The target is an AlpA family phage regulatory protein from Xanthomonas, or possibly one domain of it. Its binding site centres on a helix that mixes charged side chains with small and aromatic ones, flanked by a short loop and an arginine-rich tail. The binder is a 122-residue nanobody, numbered sequentially along its chain rather than by an antibody scheme.

Target sequence: MTNNDPRASRLINSEATACLVGVALNTLAALVREGDFPAPIRLGPRATFYDRDAVRAWLDYQRDARGTVRRSPGRRSAA

Starting nanobody: QVQLVESGGGSVQAGGSLRLSCAASGSTSGIYYIGWYRQAPGKQRELVAAILVFDFTKYADFVKGRFTISRDNAKNTVYLQMNSLKPEDTAVYYCKAKQALGDDIGAKYEYWGQGTQVTVSS

Folding the sequences together gives this model.
């Protein structure tokens, strides 16, 4: 079903994004307004979406920014 | 598999500038995060700056506008422009890339470069 591109874009709505981040929708809106979250993709007046990879990258950044960085070699990618 | 090669490090006096490069090669499809980290002797590796999808950038608080991360997608290279360098910026600087292959695998892969030394003397 998925094409052969391993990085096909996946748009998720605001509710799914808030769930992934673990915050209320109003908190997500505040993060976006303050420029502290990846910008949404607006396909229409009521069609606001987020790139799934952008959201996951933001979460990875937040984890590393807390001052503890786990060193993980890239061996799993060599399978 | 992804290889990361840092370059551009060296010795400069306080107040000086350096531009680091992180060149990615190999199977780079699916890279969604590239960040710069640094590690001084005896300290834990700490995040400096990251560039995410769509050029969304984030900086550690200690950067205070002195460093700028940027990307050249045609060359698969990320840069860290470091200005107004201070002796406390002395460290080995590493780039890290994160890659996700397919949305249904759930596997995340991390790759680190070998690092480039930055030394700032007063």
């Amino acid at each position: 079903m998925t094409n052969n591109d391993p990085r096909a874009s996946r748009l998720i709505n605001s509710e799914a994004t808030a769930c992934l981040v673990g915050v209320a929708l109003n908190t997500l809106a505040a993060l976006v307004r303050e420029g502290d979250f990846p910008a949404p993709i607006r396909l229409g007046p009521r069609a606001t979406f987020y790139d799934r990879d952008a959201v996951r990258a933001w979460l990875d950044y937040q984890r590393d920014a807390r001052g503890t960085v786990r060193r993980s070699p890239g061996r799993r990618s060599a399978a | 598999q992804v290889q990361l090669v840092e370059s551009g490090g060296g010795s400069v006096q306080a107040g000086g500038s350096l531009r680091l490069s992180c060149a990615a090669s190999g199977s780079t499809s699916g890279i969604y995060y590239i960040g710069w980290y640094r590690q001084a002797p005896g300290k834990q590796r700490e995040l400096v700056a990251a560039i995410l999808v769509f050029d969304f950038t984030k900086y550690a608080d200690f950067v205070k506008g002195r460093f700028t991360i940027s990307r050249d997608n045609a060359k698969n290279t990320v840069y860290l422009q470091m200005n107004s360098l201070k002796p406390e910026d002395t460290a080995v600087y590493y780039c890290k890339a994160k890659q996700a292959l397919g949305d249904d695998i759930g596997a995340k892969y991390e790759y680190w470069g070998q690092g480039t030394q930055v030394t700032v003397s007063s």

All structures here are computed, and each reported effect rests on how a predictive model rates the interface, not on measurement.

At the outset, the nanobody's CDR1 lies against the target helix around A57 and D60. CDR2 reaches from the helix residues W58 and Y61 to the target loop at D36, F37 and P38, while CDR3 forms salt bridges with the target's D60 and D64. Each variant makes one swap in the nanobody and is compared with the parent, the best design up to that point.

## Variant 1: K58G

The swap K58G, in CDR2, is predicted to boost binding. The lysine rests against the target's Y61, which glycine only grazes. The nanobody resettles: its Y33 gains a hydrogen bond to the target's D64, its L52 reaches Y61 and its F56 reaches W58. In exchange, its V53 leaves the target's D53 and A54, and its Y59 loses a backbone hydrogen bond to Y61.

The lysine may be an awkward neighbour for this aromatic patch, since a charged amine is costly to shield from water without an acidic partner. K58G is carried forward.

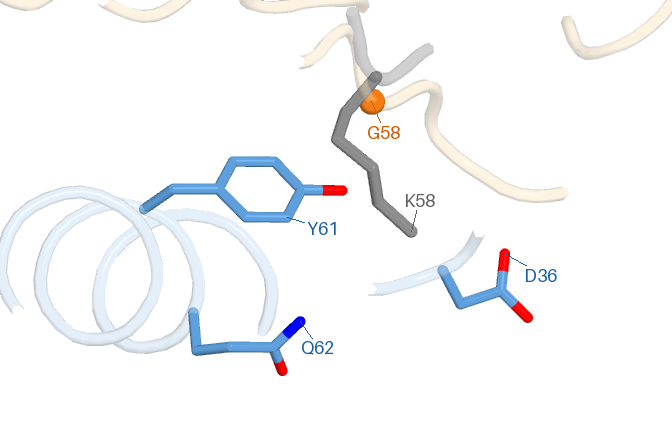
K58G near the target's D36, Y61 and Q62, with the old side chain in gray, the new one in orange and target residues in blue. In every panel, a dashed line is a polar contact in that particular model; some don't hold up in repeat predictions, and the text doesn't count them.

## Variant 2: Y32K

With Y32K, in CDR1, predicted affinity decreases. The tyrosine lies against the target's A57 and hydrogen-bonds to D60. Lysine keeps neither contact, instead touching D53 and bringing its positive charge close to the target's R10. As the pose moves, the nanobody's V53 and Y59 recover contacts, but its I105 loses the target's D53.

Nearby aspartates evidently do not guarantee a good home for a cation. The loss of the tyrosine's contacts, together with repulsion from R10, probably outweighs the gains.

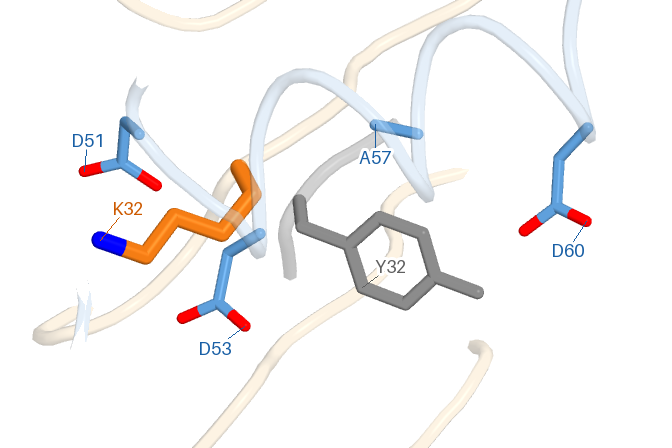
Y32K with the target's D51, D53, A57 and D60.

## Variant 3: Y32R

Y32R underperforms in silico, and the model cannot place this variant on the target with confidence, so there are no new contacts to read. Arginine can donate hydrogen bonds, but it is more flexible than tyrosine and carries a charge. Taken with the lysine result, this suggests that a neutral ring with a hydroxyl is better suited to covering the target's A57 while reaching D60. Y32 stays.

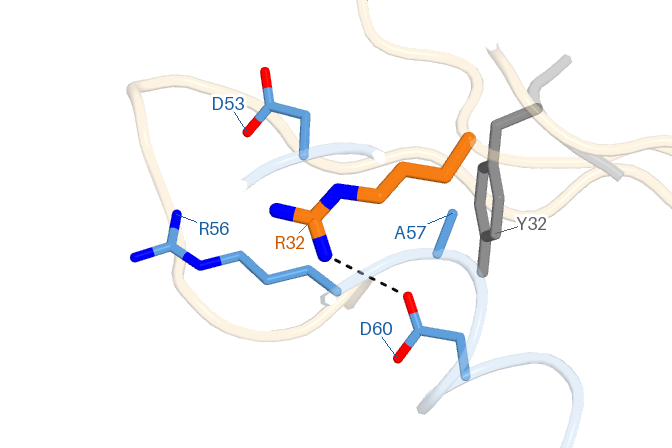
Y32R with the target's D53, R56, A57 and D60.

## Variant 4: G106Y

G106Y, in CDR3, is predicted to weaken binding sharply. The glycine has no consistent contact with the target, and the tyrosine variant yields no reliable complex, so contacts do not explain the loss. Glycine permits backbone angles that other residues disfavor, and the loop may depend on that freedom or lack room for a ring.

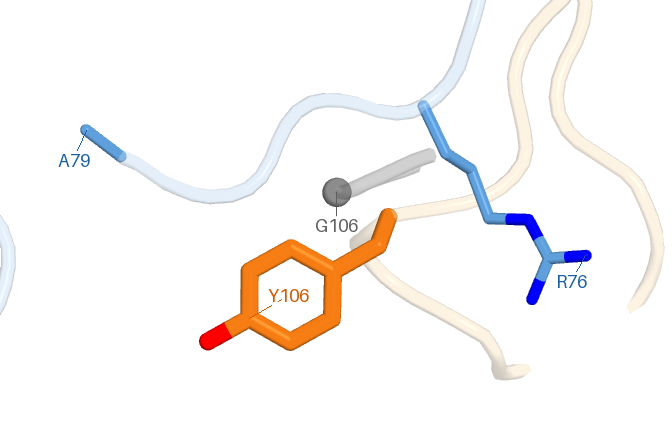
G106Y with the target's R76 and A79.

## Variant 5: F56V

Predicted affinity decreases steeply with F56V, in CDR2. In the parent, the phenylalanine touches the target's D36, F37 and P38 in the loop as well as W58 and Y61 on the helix. With valine, no dependable binding arrangement emerges. A short, branched side chain is probably unable to span both parts of the site, even though it is hydrophobic.

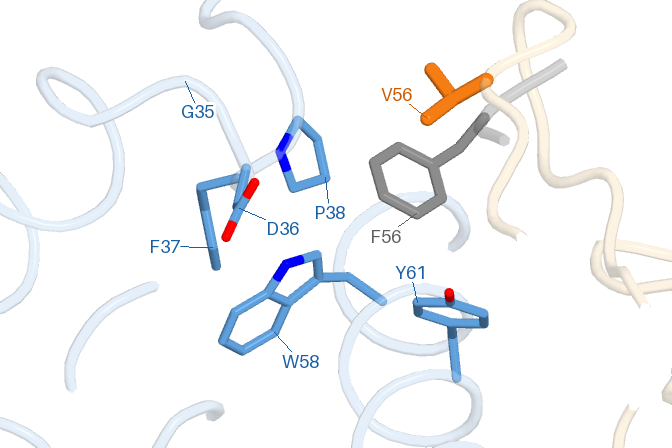
F56V with the target's G35, D36, F37, P38, W58 and Y61.

## Variant 6: L101Y

The CDR3 swap L101Y is predicted to diminish binding greatly. The leucine makes no lasting contact with the target, and the variant's placement is uncertain. No lost contact accounts for the result, although a larger ring could alter how CDR3 folds. The parent keeps its leucine.

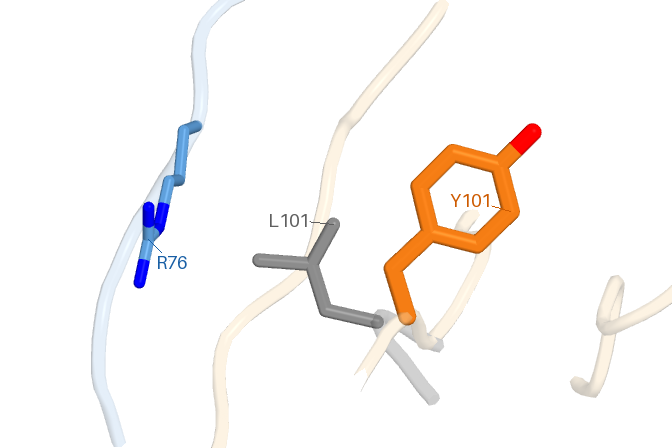
L101Y, laid onto the parent's pose, with the target's R76.

## Variant 7: L52F

L52F, in CDR2, underperforms in silico by a wide margin. The leucine nestles against the target's A57, W58 and Y61, whereas the phenylalanine variant cannot be positioned with confidence. An aromatic ring is chemically reasonable beside tryptophan and tyrosine, but it is also bulkier and more rigid than leucine. One reading is that this parent's pose leaves too little room for it.

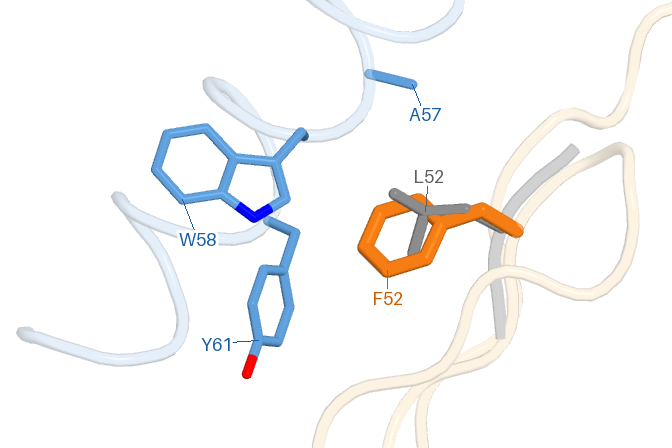
L52F, laid onto the parent's pose, with the target's A57, W58 and Y61.

## Variant 8: Y59F

Removing a hydroxyl from CDR2 with Y59F is predicted to weaken binding. Both rings only brush the target's Y61. The pose adjusts, bringing the nanobody's V53 onto the target's A54 and drawing its I105 away from D53. These changes give no clear explanation, and the hydroxyl may matter more within the nanobody than across the interface.

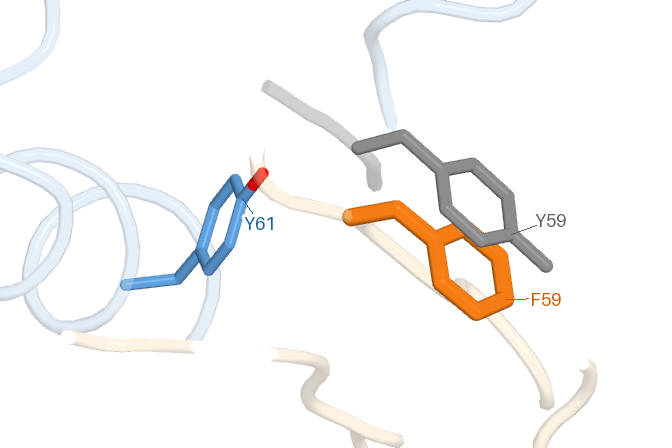
Y59F with the target's Y61.

## Variant 9: L101D

With L101D, predicted affinity decreases. The pose changes, but neither leucine nor aspartate holds a steady contact with the target, so the cause is not visible at the interface. Since a larger aromatic and a small acid both fare worse here, leucine may help to support the shape of CDR3.

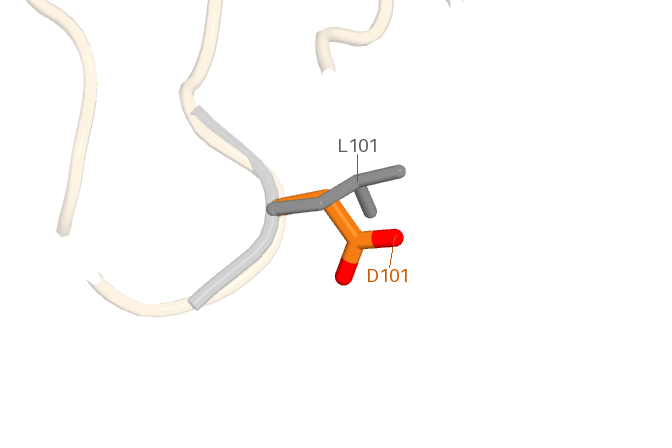
L101D, with the parent laid onto the variant's pose and no target residue near enough to draw.

## Variant 10: F56L

F56L is predicted to diminish binding markedly. The phenylalanine's contacts with the target's loop and helix give way to a complex too uncertain to interpret. Leucine is longer than valine and similarly greasy, yet it does not rescue the position. The likely requirement is a broad, flat face, which suits neighbours such as the target's P38 and F37.

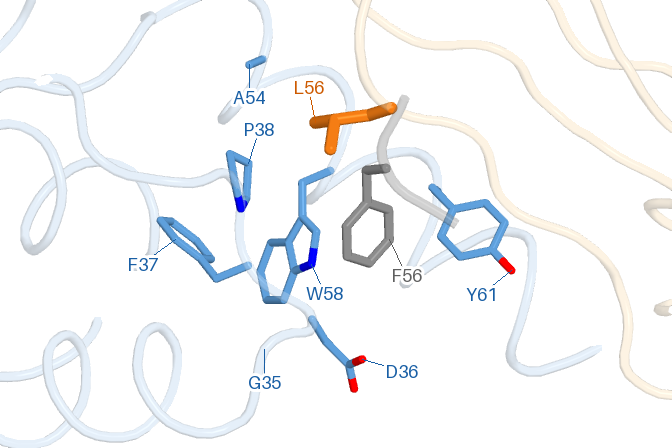
F56L with the target's G35, D36, F37, P38, A54, W58 and Y61.

## Variant 11: Y109D

The CDR3 swap Y109D underperforms in silico. The tyrosine has no persistent target contact in this parent, and the aspartate finds none, despite the many arginines in the target's tail. The pose shifts and the nanobody's I105 loses its contact with the target's D53. The effect appears to be indirect, and the added negative charge earns no salt bridge to offset it.

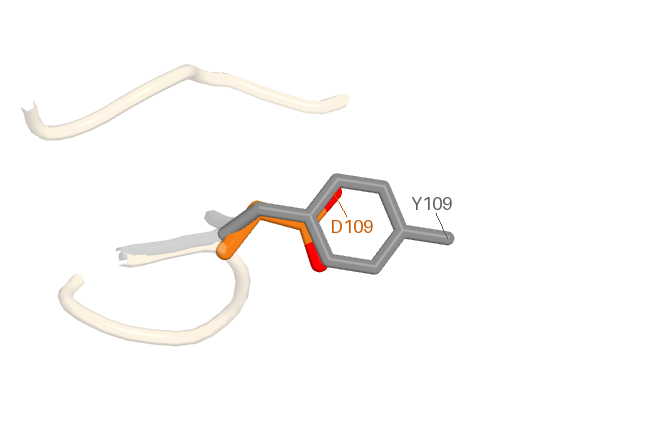
Y109D, with the parent laid onto the variant's pose and no target residue within drawing range.

## Variant 12: F56A

Predicted affinity decreases drastically with F56A. Alanine reduces the side chain that spans the target's loop and helix to a methyl group, and the model again finds no trustworthy fit. Valine, leucine and alanine all carry a heavy penalty, which points to the aromatic ring of F56 as an anchor.

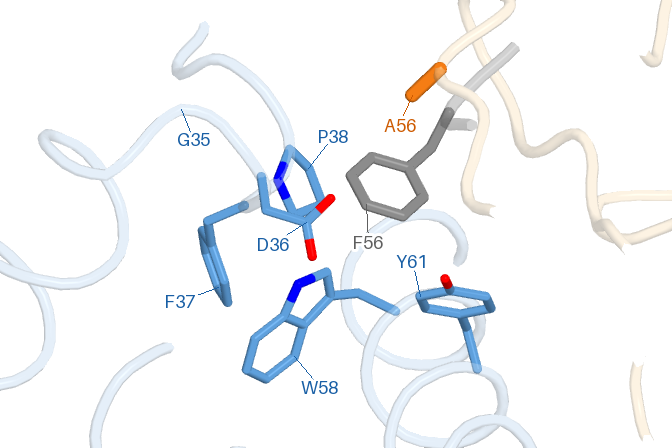
F56A with the target's G35, D36, F37, P38, W58 and Y61.

## Variant 13: K98F

K98F, in CDR3, is predicted to strengthen binding. The lysine forms salt bridges with the target's D60 and D64, while phenylalanine simply lies against D60. In the adjusted pose, the nanobody's Y32 gains contact with the target's R56, Y33 with D60 and V53 with D53. Lost are the hydrogen bond from its Y33 to D64, the contact of its L52 with Y61 and a salt bridge from its D104 to R56.

Salt bridges near the surface compete with water and can contribute less than their appearance suggests. Here the ring and the repacking around it seem to be worth more. K98F joins K58G in the parent.

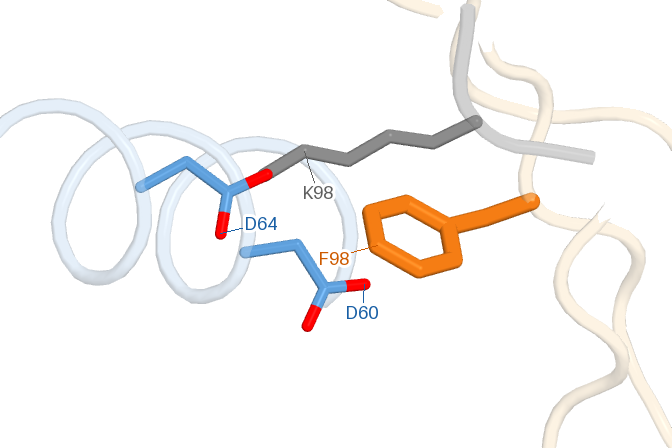
K98F with the target's D60 and D64.

## Variant 14: L52F with F98 present

L52F, now made in the parent carrying F98, outperforms in silico. The leucine here touches only the target's A57 and W58. Phenylalanine keeps both and extends to P38 and Y61, linking the loop with the helix. Meanwhile the nanobody's F56 gives up W58, and its Y33 trades D60 for A57.

The same swap carries a large predicted penalty in variant 7, and the two parents differ only by K98F. That change draws L52 away from the target's Y61, plausibly opening space that a ring can fill. The value of a swap can therefore depend on a residue in another loop. L52F is kept.

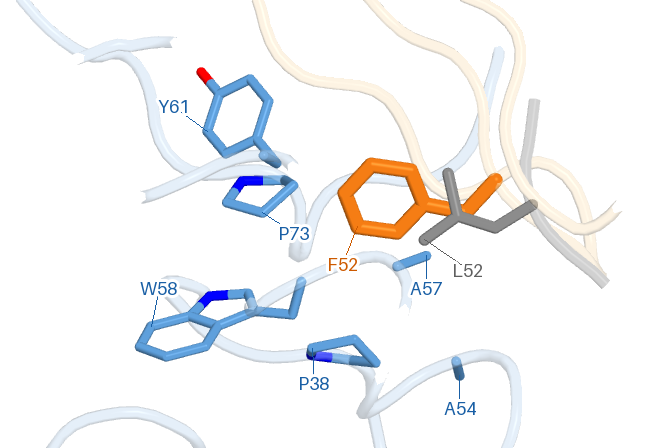
L52F with the target's P38, A54, A57, W58, Y61 and P73.

## Variant 15: Y33F

Y33F, in CDR1, leaves predicted affinity essentially unchanged. Although the pose moves, either ring sits against the target's A57 and Y61. The tyrosine makes no hydrogen bond to the target in this parent, so the ring appears to do the work. With no advantage to the swap, Y33 remains.

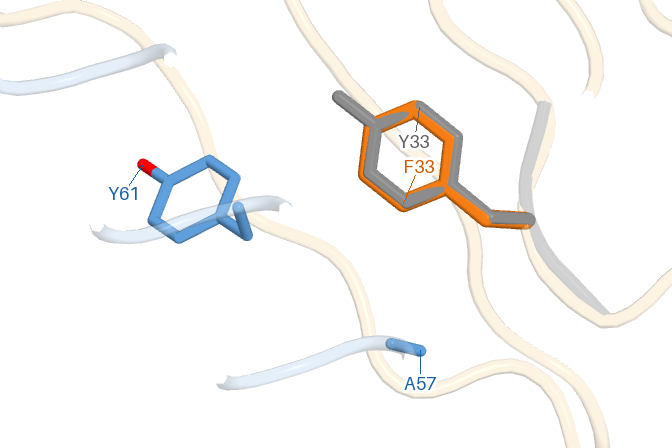
Y33F, with the parent laid onto the variant's pose, beside the target's A57 and Y61.

## Variant 16: D103Y

D103Y, in CDR3, is predicted to weaken binding severely. The aspartate rests against the target's R52 and forms a salt bridge with it. Tyrosine makes no stable contact, and the pose shifts. This ion pair probably secures CDR3 at the start of the helix. Unlike the ring introduced at position 98, this one offers no packing in return for the charge it removes.

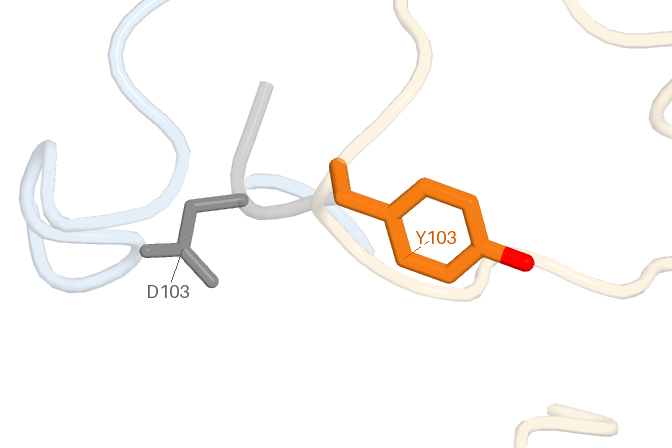
D103Y, with the parent laid onto the variant's pose and no target residue close enough to show.

## Variant 17: G58M

With G58M, in CDR2, predicted affinity increases. Glycine scarcely reaches the target's Y61, whereas methionine settles against it. The pose adjusts, and the backbone of the nanobody's framework residue A60 gains a hydrogen bond to Y61.

Methionine offers a reach similar to that of the original lysine without its charge, and its polarizable sulfur suits an aromatic neighbour. The successive gains at this position suggest that the lysine's drawback is its charge more than its length, though the two swaps are made in different parents. G58M is retained.

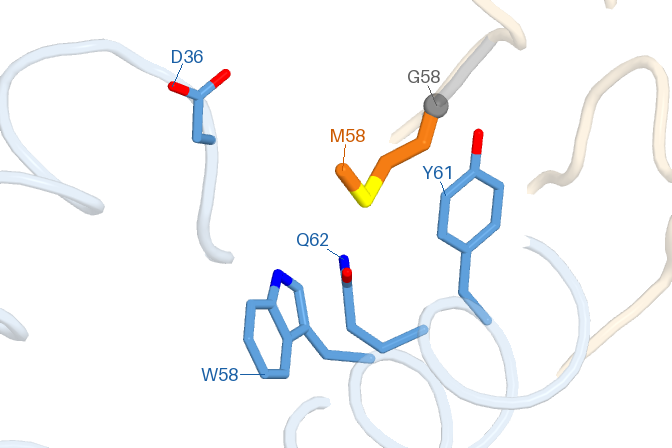
G58M, with the parent laid onto the variant's pose, near the target's D36, W58, Y61 and Q62.

## What the target favors

The best design overall is variant 17, which differs from the start by L52F, K58M and K98F. It is predicted to bind far better than the starting nanobody, and its interface is modelled with confidence.

Final nanobody: QVQLVESGGGSVQAGGSLRLSCAASGSTSGIYYIGWYRQAPGKQRELVAAIFVFDFTMYADFVKGRFTISRDNAKNTVYLQMNSLKPEDTAVYYCKAFQALGDDIGAKYEYWGQGTQVTVSS

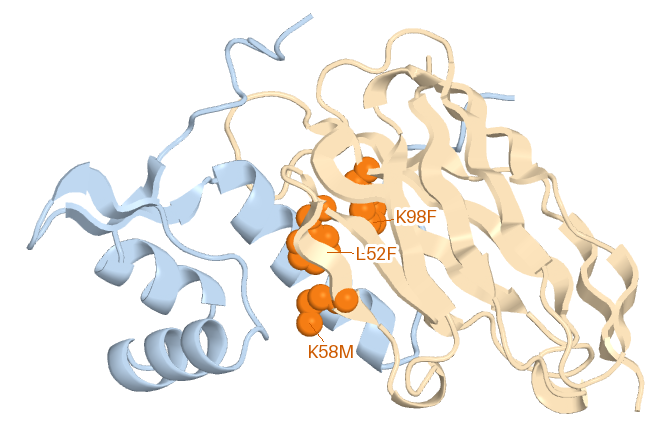
The final complex, with the target in pale blue, the nanobody in pale orange and the side chains that differ from the start as orange spheres.

The predictions favor aromatic and uncharged packing over the patch formed by the target's P38, A57, W58 and Y61. The nanobody needs the ring of F56 against the loop from G35 to P38, and it benefits from F52 beside it when F98 is present. Methionine at 58 covers the target's Y61, and either tyrosine or phenylalanine serves at 33. The framework residue L47 adds packing on the helix, though it is not varied here.

Polar groups are favored where they have a well-placed partner. The nanobody's Y32 hydrogen-bonds to the target's D60, and its D103 pairs with R52. In the final model, its Y37 and K96 also engage the target's D64, K108 pairs with D60, and the CDR3 backbone hydrogen-bonds to R56, all contacts that no swap tests directly. At position 98, a ring is preferred to lysine despite the acidic neighbours.

The predictions argue against smaller aliphatic residues at 56, positive charges at 32 and loss of the acid at 103. They also favor keeping Y59, L101, G106 and Y109, where swaps are costly even though the parent shows little or no direct contact at the time.